# Design review: an antibody Fv against an IFT122 beta-propeller domain-containing protein

Target, from Dinophyceae (possibly a single domain): MLAYSGSNMLCIKTGNFPPHMQKLQGFVVGFKGSKIFCLHYISMQTIDVPQSASLYRYMEKKDFETAYRVGCLGVTEADWRLLALDALQNLRFDIARKAFIRIRDVRYIDLLNRITQQYGHKASLTHDEEMLVTAQVLAFQGKYGEAAQHYGRARAFHAAVEM

Starting Fv: VH: EVKLVESGPELKKPGETVKISCKASGFTSTFSLTNWVKQAPGKGLKWMGWIFVRLGILTYADDFKGRFAFSLETSASTAYLQINNLKNEDTATYFCARFDLYLGLTPYWGQGTTLTVSS VL: DIVMTQAPATLSVTPGDRVSLSCRASQSISSGLYWYQQKSHESPRLLLKYASNLDSGIPSRFSGSGSGSDFTLTINSVEPEDVGMYYCQNLYSADYTFGGGTKLEIK

Here is the predicted structure of the unmutated complex.
Amino acid sequence: MLAYSGSNMLCIKTGNFPPHMQKLQGFVVGFKGSKIFCLHYISMQTIDVPQSASLYRYMEKKDFETAYRVGCLGVTEADWRLLALDALQNLRFDIARKAFIRIRDVRYIDLLNRITQQYGHKASLTHDEEMLVTAQVLAFQGKYGEAAQHYGRARAFHAAVEM
Amino acid sequence: EVKLVESGPELKKPGETVKISCKASGFTSTFSLTNWVKQAPGKGLKWMGWIFVRLGILTYADDFKGRFAFSLETSASTAYLQINNLKNEDTATYFCARFDLYLGLTPYWGQGTTLTVSS
Amino acid sequence: DIVMTQAPATLSVTPGDRVSLSCRASQSISSGLYWYQQKSHESPRLLLKYASNLDSGIPSRFSGSGSGSDFTLTINSVEPEDVGMYYCQNLYSADYTFGGGTKLEIK
């Protein structure tokens, strides 16, 4: 992250994304993490600039590794939850688990531990296995009708009946 | 032009069902959260929950777990709030608000839908 | 759920006054707080993002401060058109809860 000021503008450059620009009275004198220290006349101010926009841009590209690293620079609990859910939907259990740990969501951490125990020894999941994991997540989320559909597609009628 | 348009006013009786729509136009991304917000007459804003437009993932506030359901049209351009088994206390204005995640959680608000529930 | 508490409930002022509205979160929300103005029969209007970032088109007499659990919206010189309700909203957690609101009125 680079932060600088000129012409009453704060500019923040993160990676290859377009700079974040906002109005600033004074000039940048330093930064640490997501905090920008600004001097105006004789006063020191701190501006907190979360990396949320950058996070979502990496999520759109399905670059969950980089999204996770951006999150570690400073994002909100809500941002972590959305990363976790998007990663989970894309079967990125490692990133989803790390993100849920950041927000201490014990229910989802337990779910991901169970999924990892069931499938963690595999390099990849078959189509049927992907449908079963998706159904497991949907049932966990209370979407029982959709979960049943995915159990049916995976030819796991036994699992669908138990819901 | 980015814009949310909600469906028109509703007059209902207790026990009935209502479905309020929120149509989005001018949005270029599904990385957004469509929120529903209740405001009873003379009362403050009460957050009901959101739906993540890209994935259809839902969060309901505790007070709205039950008779309330959020959904999306297949194209994801329209969000719905359905209220089953209507009660007199459901009389309120219901807002949709779509938070654009790419624009730093910038909210765009619908104009509100007035629901009146009376016997 | 994070509870957002606003004070005072009603604030009666004279045009030109400098006023401050308080919002307290039941636990730390870092800077994840938005401020809104709502006039009668209208949708909420965003004033500030992330506690202190003024939204485009909002007059500079509005400013915000705070981090963690205590936040303040300041109107440096109140104008008659500032009458209305003011709400804070938590966006740090997945539960985007609102405060109860502060009514600003002219004496």

The site is largely helical. The heavy chain covers the target's Tyr56, Met59, Glu60, Leu82, Leu85, Asp86 and Gln89, while the light chain reaches Asp48, Pro50 and Thr76 to Ala78. Binder residues are labelled heavy or light and numbered sequentially along each chain; unlabelled residues are the target's.

All structures and binding effects here are computed, not measured. Each mutant is built on and compared with the reference, the best design so far.

## 1. Heavy I57W/Y102D

Heavy Ile57 in CDR-H2 rests on Leu85, and heavy Tyr102 in CDR-H3 lies against Tyr56, Arg57 and Glu60, hydrogen-bonding to the last. The mutant is predicted to bind more weakly and cannot be placed reliably. Aspartate may repel Glu60, or tryptophan may be too bulky.

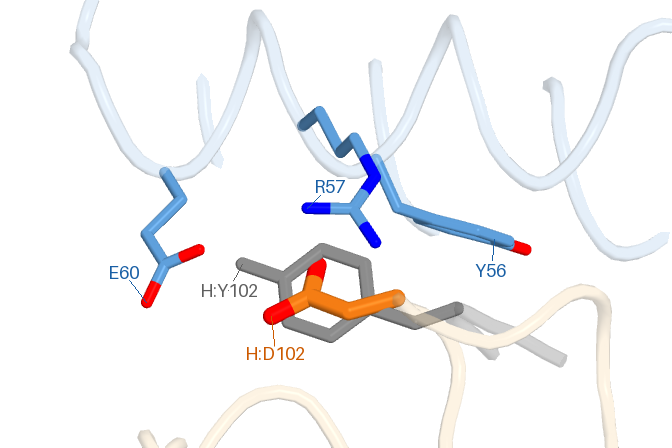
Heavy Y102D with Tyr56, Arg57 and Glu60 (old side chain gray, new orange, target blue). The close-ups each come from a single predicted structure, whose polar contacts are dashed; only those that persist from model to model count as bonds in the text.

## 2. Heavy G56K, light Y92L

Heavy Gly56 grazes Lys143. Light Tyr92 in CDR-L3 covers Thr76 and Glu77, and its backbone bonds to those of Glu77 and Ala78. The pair is predicted to be deleterious, leaving the binding geometry uncertain. Adjacent positive charges or the missing ring could be responsible.

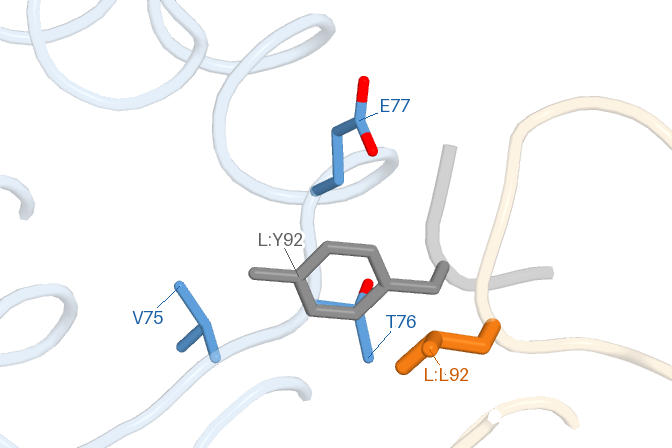
Light Y92L beside Val75, Thr76 and Glu77.

## 3. Heavy I57D, light Y96F

Heavy Ile57 contacts Leu85, and light Tyr96 contacts Ala78. The modelled interaction gets weaker, with no dependable structure. A charge against hydrophobic Leu85 is a plausible cause, although the mutations are not separated.

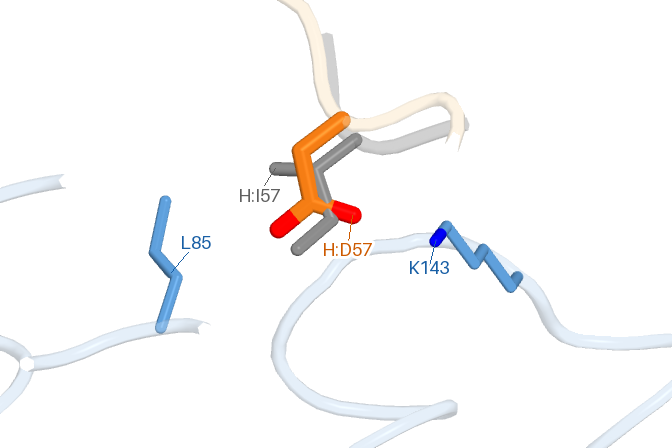
Heavy I57D with Leu85 and Lys143.

## 4. Heavy G56S/Y102Q

Heavy Gly56 skims Lys143, while heavy Tyr102 spans Tyr56, Arg57 and Glu60. These mutations are predicted to strengthen binding and become the reference. Glutamine keeps the Tyr56 contact and Glu60 hydrogen bond, suggesting the ring is dispensable. Serine still only skims Lys143 and light Ser31 stops packing on Asp48, so the contacts leave the gain unexplained.

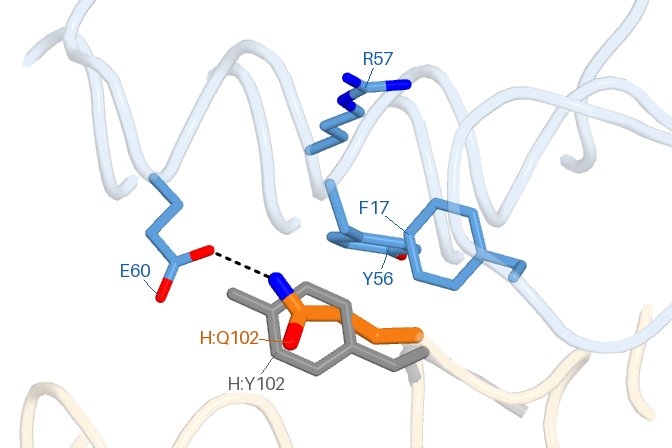
Heavy Y102Q among Phe17, Tyr56, Arg57 and Glu60.

## 5. Heavy L55N/L103W

Heavy Leu55 lies against Asp86 and Gln89; heavy Leu103 has no persistent target contact. The predicted effect is neutral, and the reference stays. Asparagine hydrogen-bonds to both neighbours, perhaps only repaying the cost of displacing water. Tryptophan finds no lasting partner.

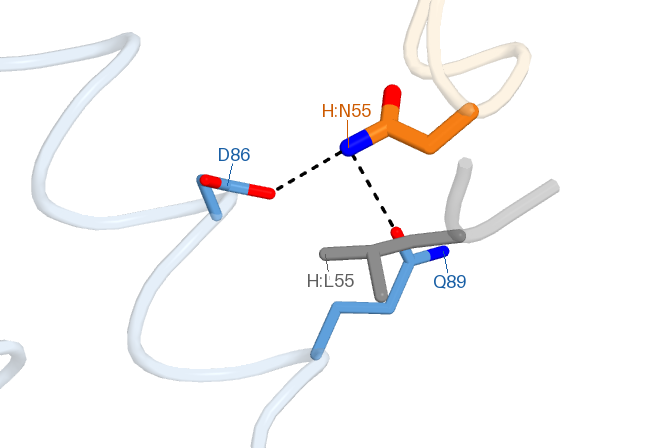
Heavy L55N facing Asp86 and Gln89.

## 6. Heavy I57L/L101F

Heavy Ile57 sits on Leu85, and heavy Leu101 bridges Tyr56 and Leu82. This mutant is expected to be a weaker binder. Both replacements keep their partners, heavy Ser29 gains a bond to Glu60, and heavy Arg54 meets Asp86. The contacts do not explain the loss; side-chain shape may matter.

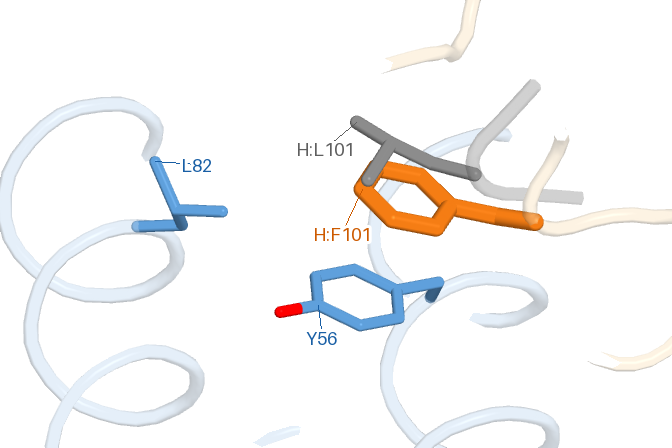
Heavy L101F with Tyr56 and Leu82.

## 7. Heavy Q102A, light Y96F

Heavy Gln102 touches Tyr56 and bonds to Glu60, while light Tyr96 now only brushes Ala78. The combination is predicted to be beneficial and is carried forward.

Alanine gives up the Glu60 bond, but phenylalanine settles on Ala78, heavy Leu105 reaches Tyr56, and the backbones of heavy Leu55 and Ser56 bond to Lys143. Trimming both side chains may allow closer seating. The result also casts suspicion on heavy I57D in mutant 3.

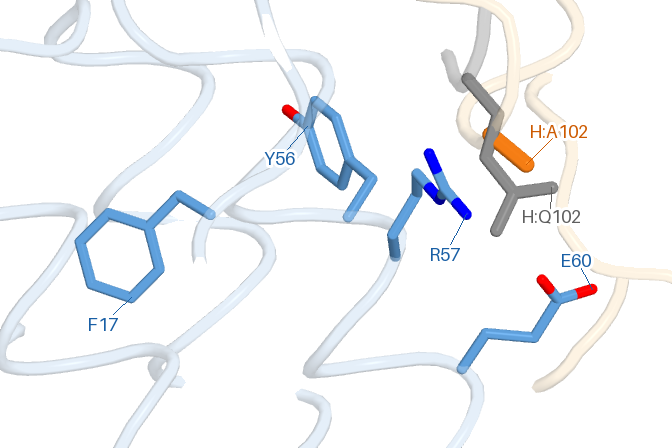
Heavy Q102A among Phe17, Tyr56, Arg57 and Glu60.

## 8. Light L54P/Y92W

Light Leu54 in CDR-L2 touches Lys23, and light Tyr92 holds the Thr76 to Ala78 segment. Predicted binding is essentially unchanged, so neither mutation is kept. Proline loses Lys23, which appears peripheral. Tryptophan preserves the packing and backbone bonds, suggesting another aromatic ring can serve.

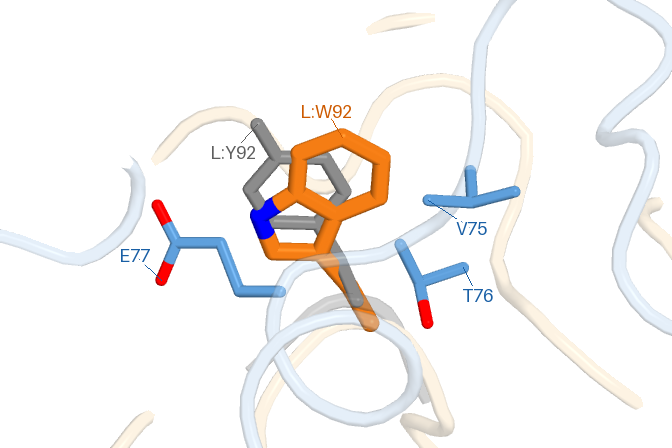
Light Y92W beside Val75, Thr76 and Glu77.

## 9. Light Y50I/L91Y

Light Tyr50 rests on Pro50 and hydrogen-bonds to Ser52; light Leu91 lightly touches Thr76 and Ala78. The mutations are predicted to destabilize the complex severely. Isoleucine keeps Pro50 but cannot bond to Ser52. The new tyrosine packs on Thr76 and bonds to Asp79, yet its bulk may strain the fit.

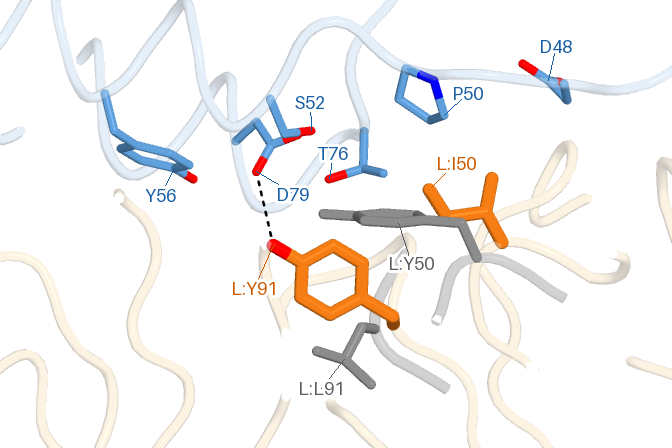
Light Y50I/L91Y with Asp48, Pro50, Ser52, Tyr56, Thr76 and Asp79.

## 10. Heavy F52Y, light S52G

Heavy Phe52 packs against Leu82, and light Ser52 grazes Gln22. The modelled interaction gets stronger, making this the new reference.

Tyrosine retains Leu82 and adds packing and a hydrogen bond with Asp86, a good match for a hydrophobic patch edged by an acid. Glycine still grazes Gln22. Elsewhere, light Ser30 and Ser31 gain bonds to the Asp48 backbone and heavy Arg54 leaves the like-charged Lys62, though light Tyr50 loses its Ser52 bond. Either mutation could contribute.

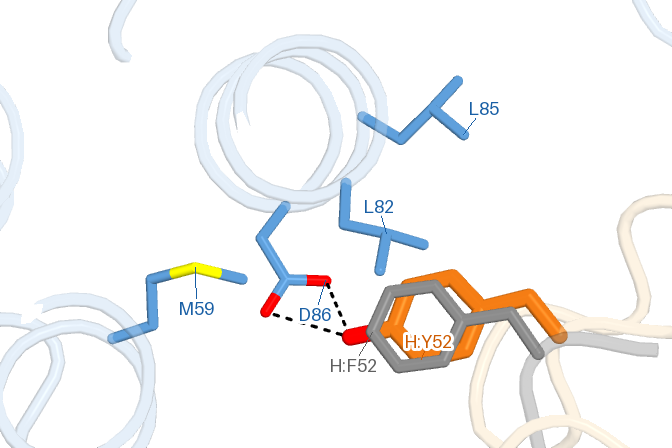
Heavy F52Y with Met59, Leu82, Leu85 and Asp86.

## 11. Heavy F31Y, light S31T

Heavy Phe31 in CDR-H1 covers Tyr56, Met59 and Glu60; light Ser31 in CDR-L1 bonds to the Asp48 backbone. The pair is predicted to weaken binding. Tyrosine loses Tyr56, threonine loses the backbone-to-backbone bond, and heavy Arg54 again nears Lys62. Any of these could account for it.

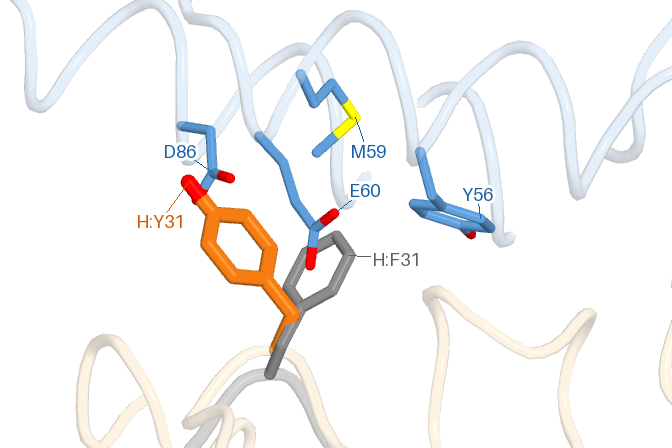
Heavy F31Y with Tyr56, Met59, Glu60 and Asp86.

## 12. Heavy F31Y/R54K

Heavy Phe31 lies across Tyr56, Met59 and Glu60, and heavy Arg54 forms a salt bridge with Asp86. A weaker binder is expected. Lysine keeps the bridge and tyrosine bonds to Asp86, but the Fv shifts. Heavy Tyr31 and Leu105 both miss Tyr56, and light Ser30 loosens from Asp48, which may outweigh the added bond.

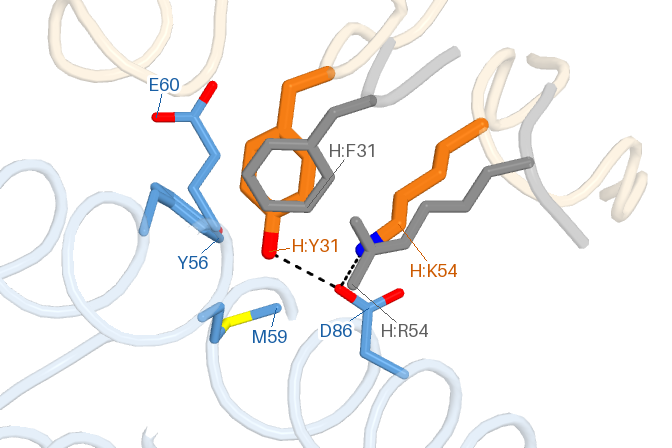
Heavy F31Y/R54K with Tyr56, Met59, Glu60 and Asp86.

## 13. Heavy R54K, light S31T

Heavy Arg54 pairs with Asp86, and light Ser31 with the Asp48 backbone. Together these mutations are predicted to be neutral and are not adopted. Both interactions survive. That implicates heavy F31Y in mutants 11 and 12, where its hydroxyl may pull the ring off Tyr56.

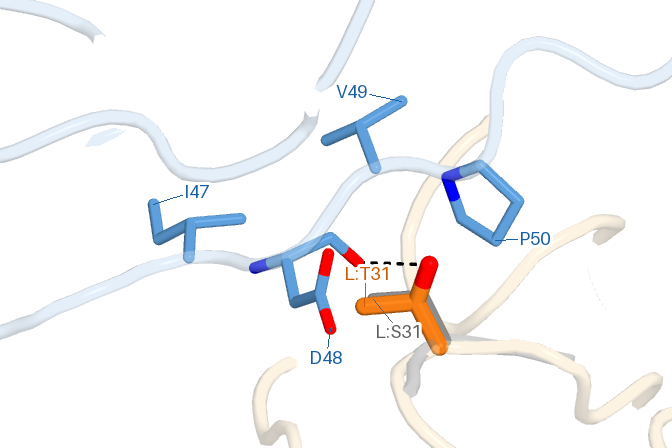
Light S31T beside Ile47, Asp48, Val49 and Pro50.

## 14. Heavy G104F, light S30G

Heavy Gly104 brushes Ala53 and Tyr56, while light Ser30 packs against Asp48 and bonds to its side chain and backbone. The modelled interaction gets much weaker. Phenylalanine contacts Ala53, but glycine scarcely reaches Asp48, and bonds from light Ser31 and framework Ser67 to that residue also disappear. Losing this network is a likely cause, though crowding by the ring remains possible.

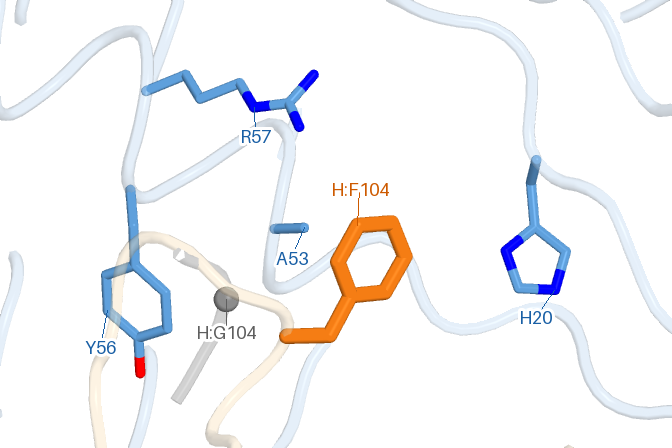
Heavy G104F with His20, Ala53, Tyr56 and Arg57.

## 15. Heavy L55Y/G104L

Heavy Leu55 touches Leu85 and Gln89, with a backbone bond to Lys143; heavy Gly104 skims Ala53 and Tyr56. Predicted binding hardly changes, and the reference stands. Tyrosine bonds to Asp86 and Asn90, and leucine packs against Ser52, Ala53 and Tyr56. However, heavy Leu101 loses Leu82 and heavy Ile57 trades Gln141 for Gln89, so gains and losses may cancel.

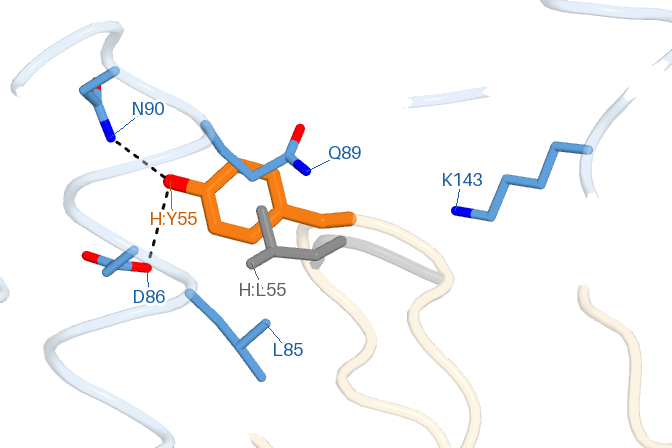
Heavy L55Y with Leu85, Asp86, Gln89, Asn90 and Lys143.

## 16. Heavy G104L, light Y92V

Heavy Gly104 sits close to Ala53 and Tyr56, and light Tyr92 covers Thr76 and Glu77. The mutant is predicted to be strongly deleterious. Valine keeps the backbone bonds but loses the packing, while leucine only grazes Ala53. Heavy Leu105 leaves Tyr56, light Asn53 leaves His20, and light Ser30 loses its bond to the Asp48 backbone. Since heavy G104L was tolerated in mutant 15, the missing ring is the likelier cause.

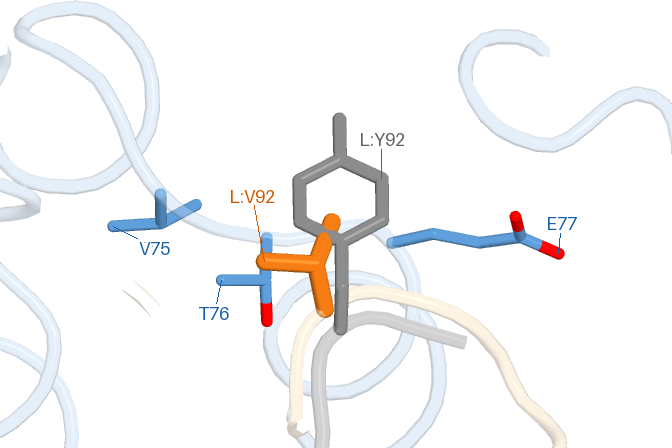
Light Y92V beside Val75, Thr76 and Glu77.

## What the predictions favor

Mutant 10 is the best overall, carrying heavy F52Y/G56S/Y102A and light S52G/Y96F. Its interface is confidently modelled, and it is predicted to bind far more strongly than the start.

Final Fv: VH: EVKLVESGPELKKPGETVKISCKASGFTSTFSLTNWVKQAPGKGLKWMGWIYVRLSILTYADDFKGRFAFSLETSASTAYLQINNLKNEDTATYFCARFDLALGLTPYWGQGTTLTVSS VL: DIVMTQAPATLSVTPGDRVSLSCRASQSISSGLYWYQQKSHESPRLLLKYAGNLDSGIPSRFSGSGSGSDFTLTINSVEPEDVGMYYCQNLYSADFTFGGGTKLEIK

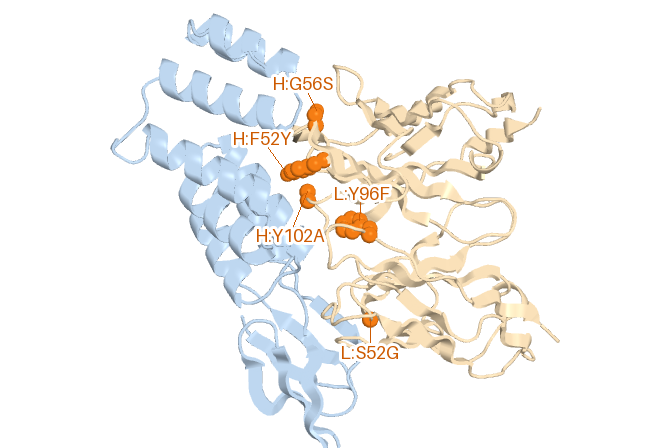
The final complex, with the target pale blue, the binder pale orange and mutated side chains as orange spheres.

On the heavy chain, the predictions favor hydrophobic cover for Tyr56, Met59, Leu82 and Leu85, supplied by Phe31, Leu33, Ile57, Leu101 and Leu105 of that chain. Asp86 suits a tyrosine at heavy 52 and a positive charge at heavy 54. Heavy 102 can be small, and heavy 55 tolerates polar replacements.

On the light chain, they favor small hydroxyl side chains at 30 and 31 for Asp48, an aromatic ring at 92 over Thr76 and Glu77, and phenylalanine at 96 against Ala78.

Avoid tyrosine at heavy 31, aliphatic residues at light 92, glycine at light 30, like charges beside Glu60 or Lys143, replacing heavy Ile57, and the light Y50I/L91Y pair. These lessons are inferred from paired mutations, and extra contacts alone do not ensure stronger predicted binding.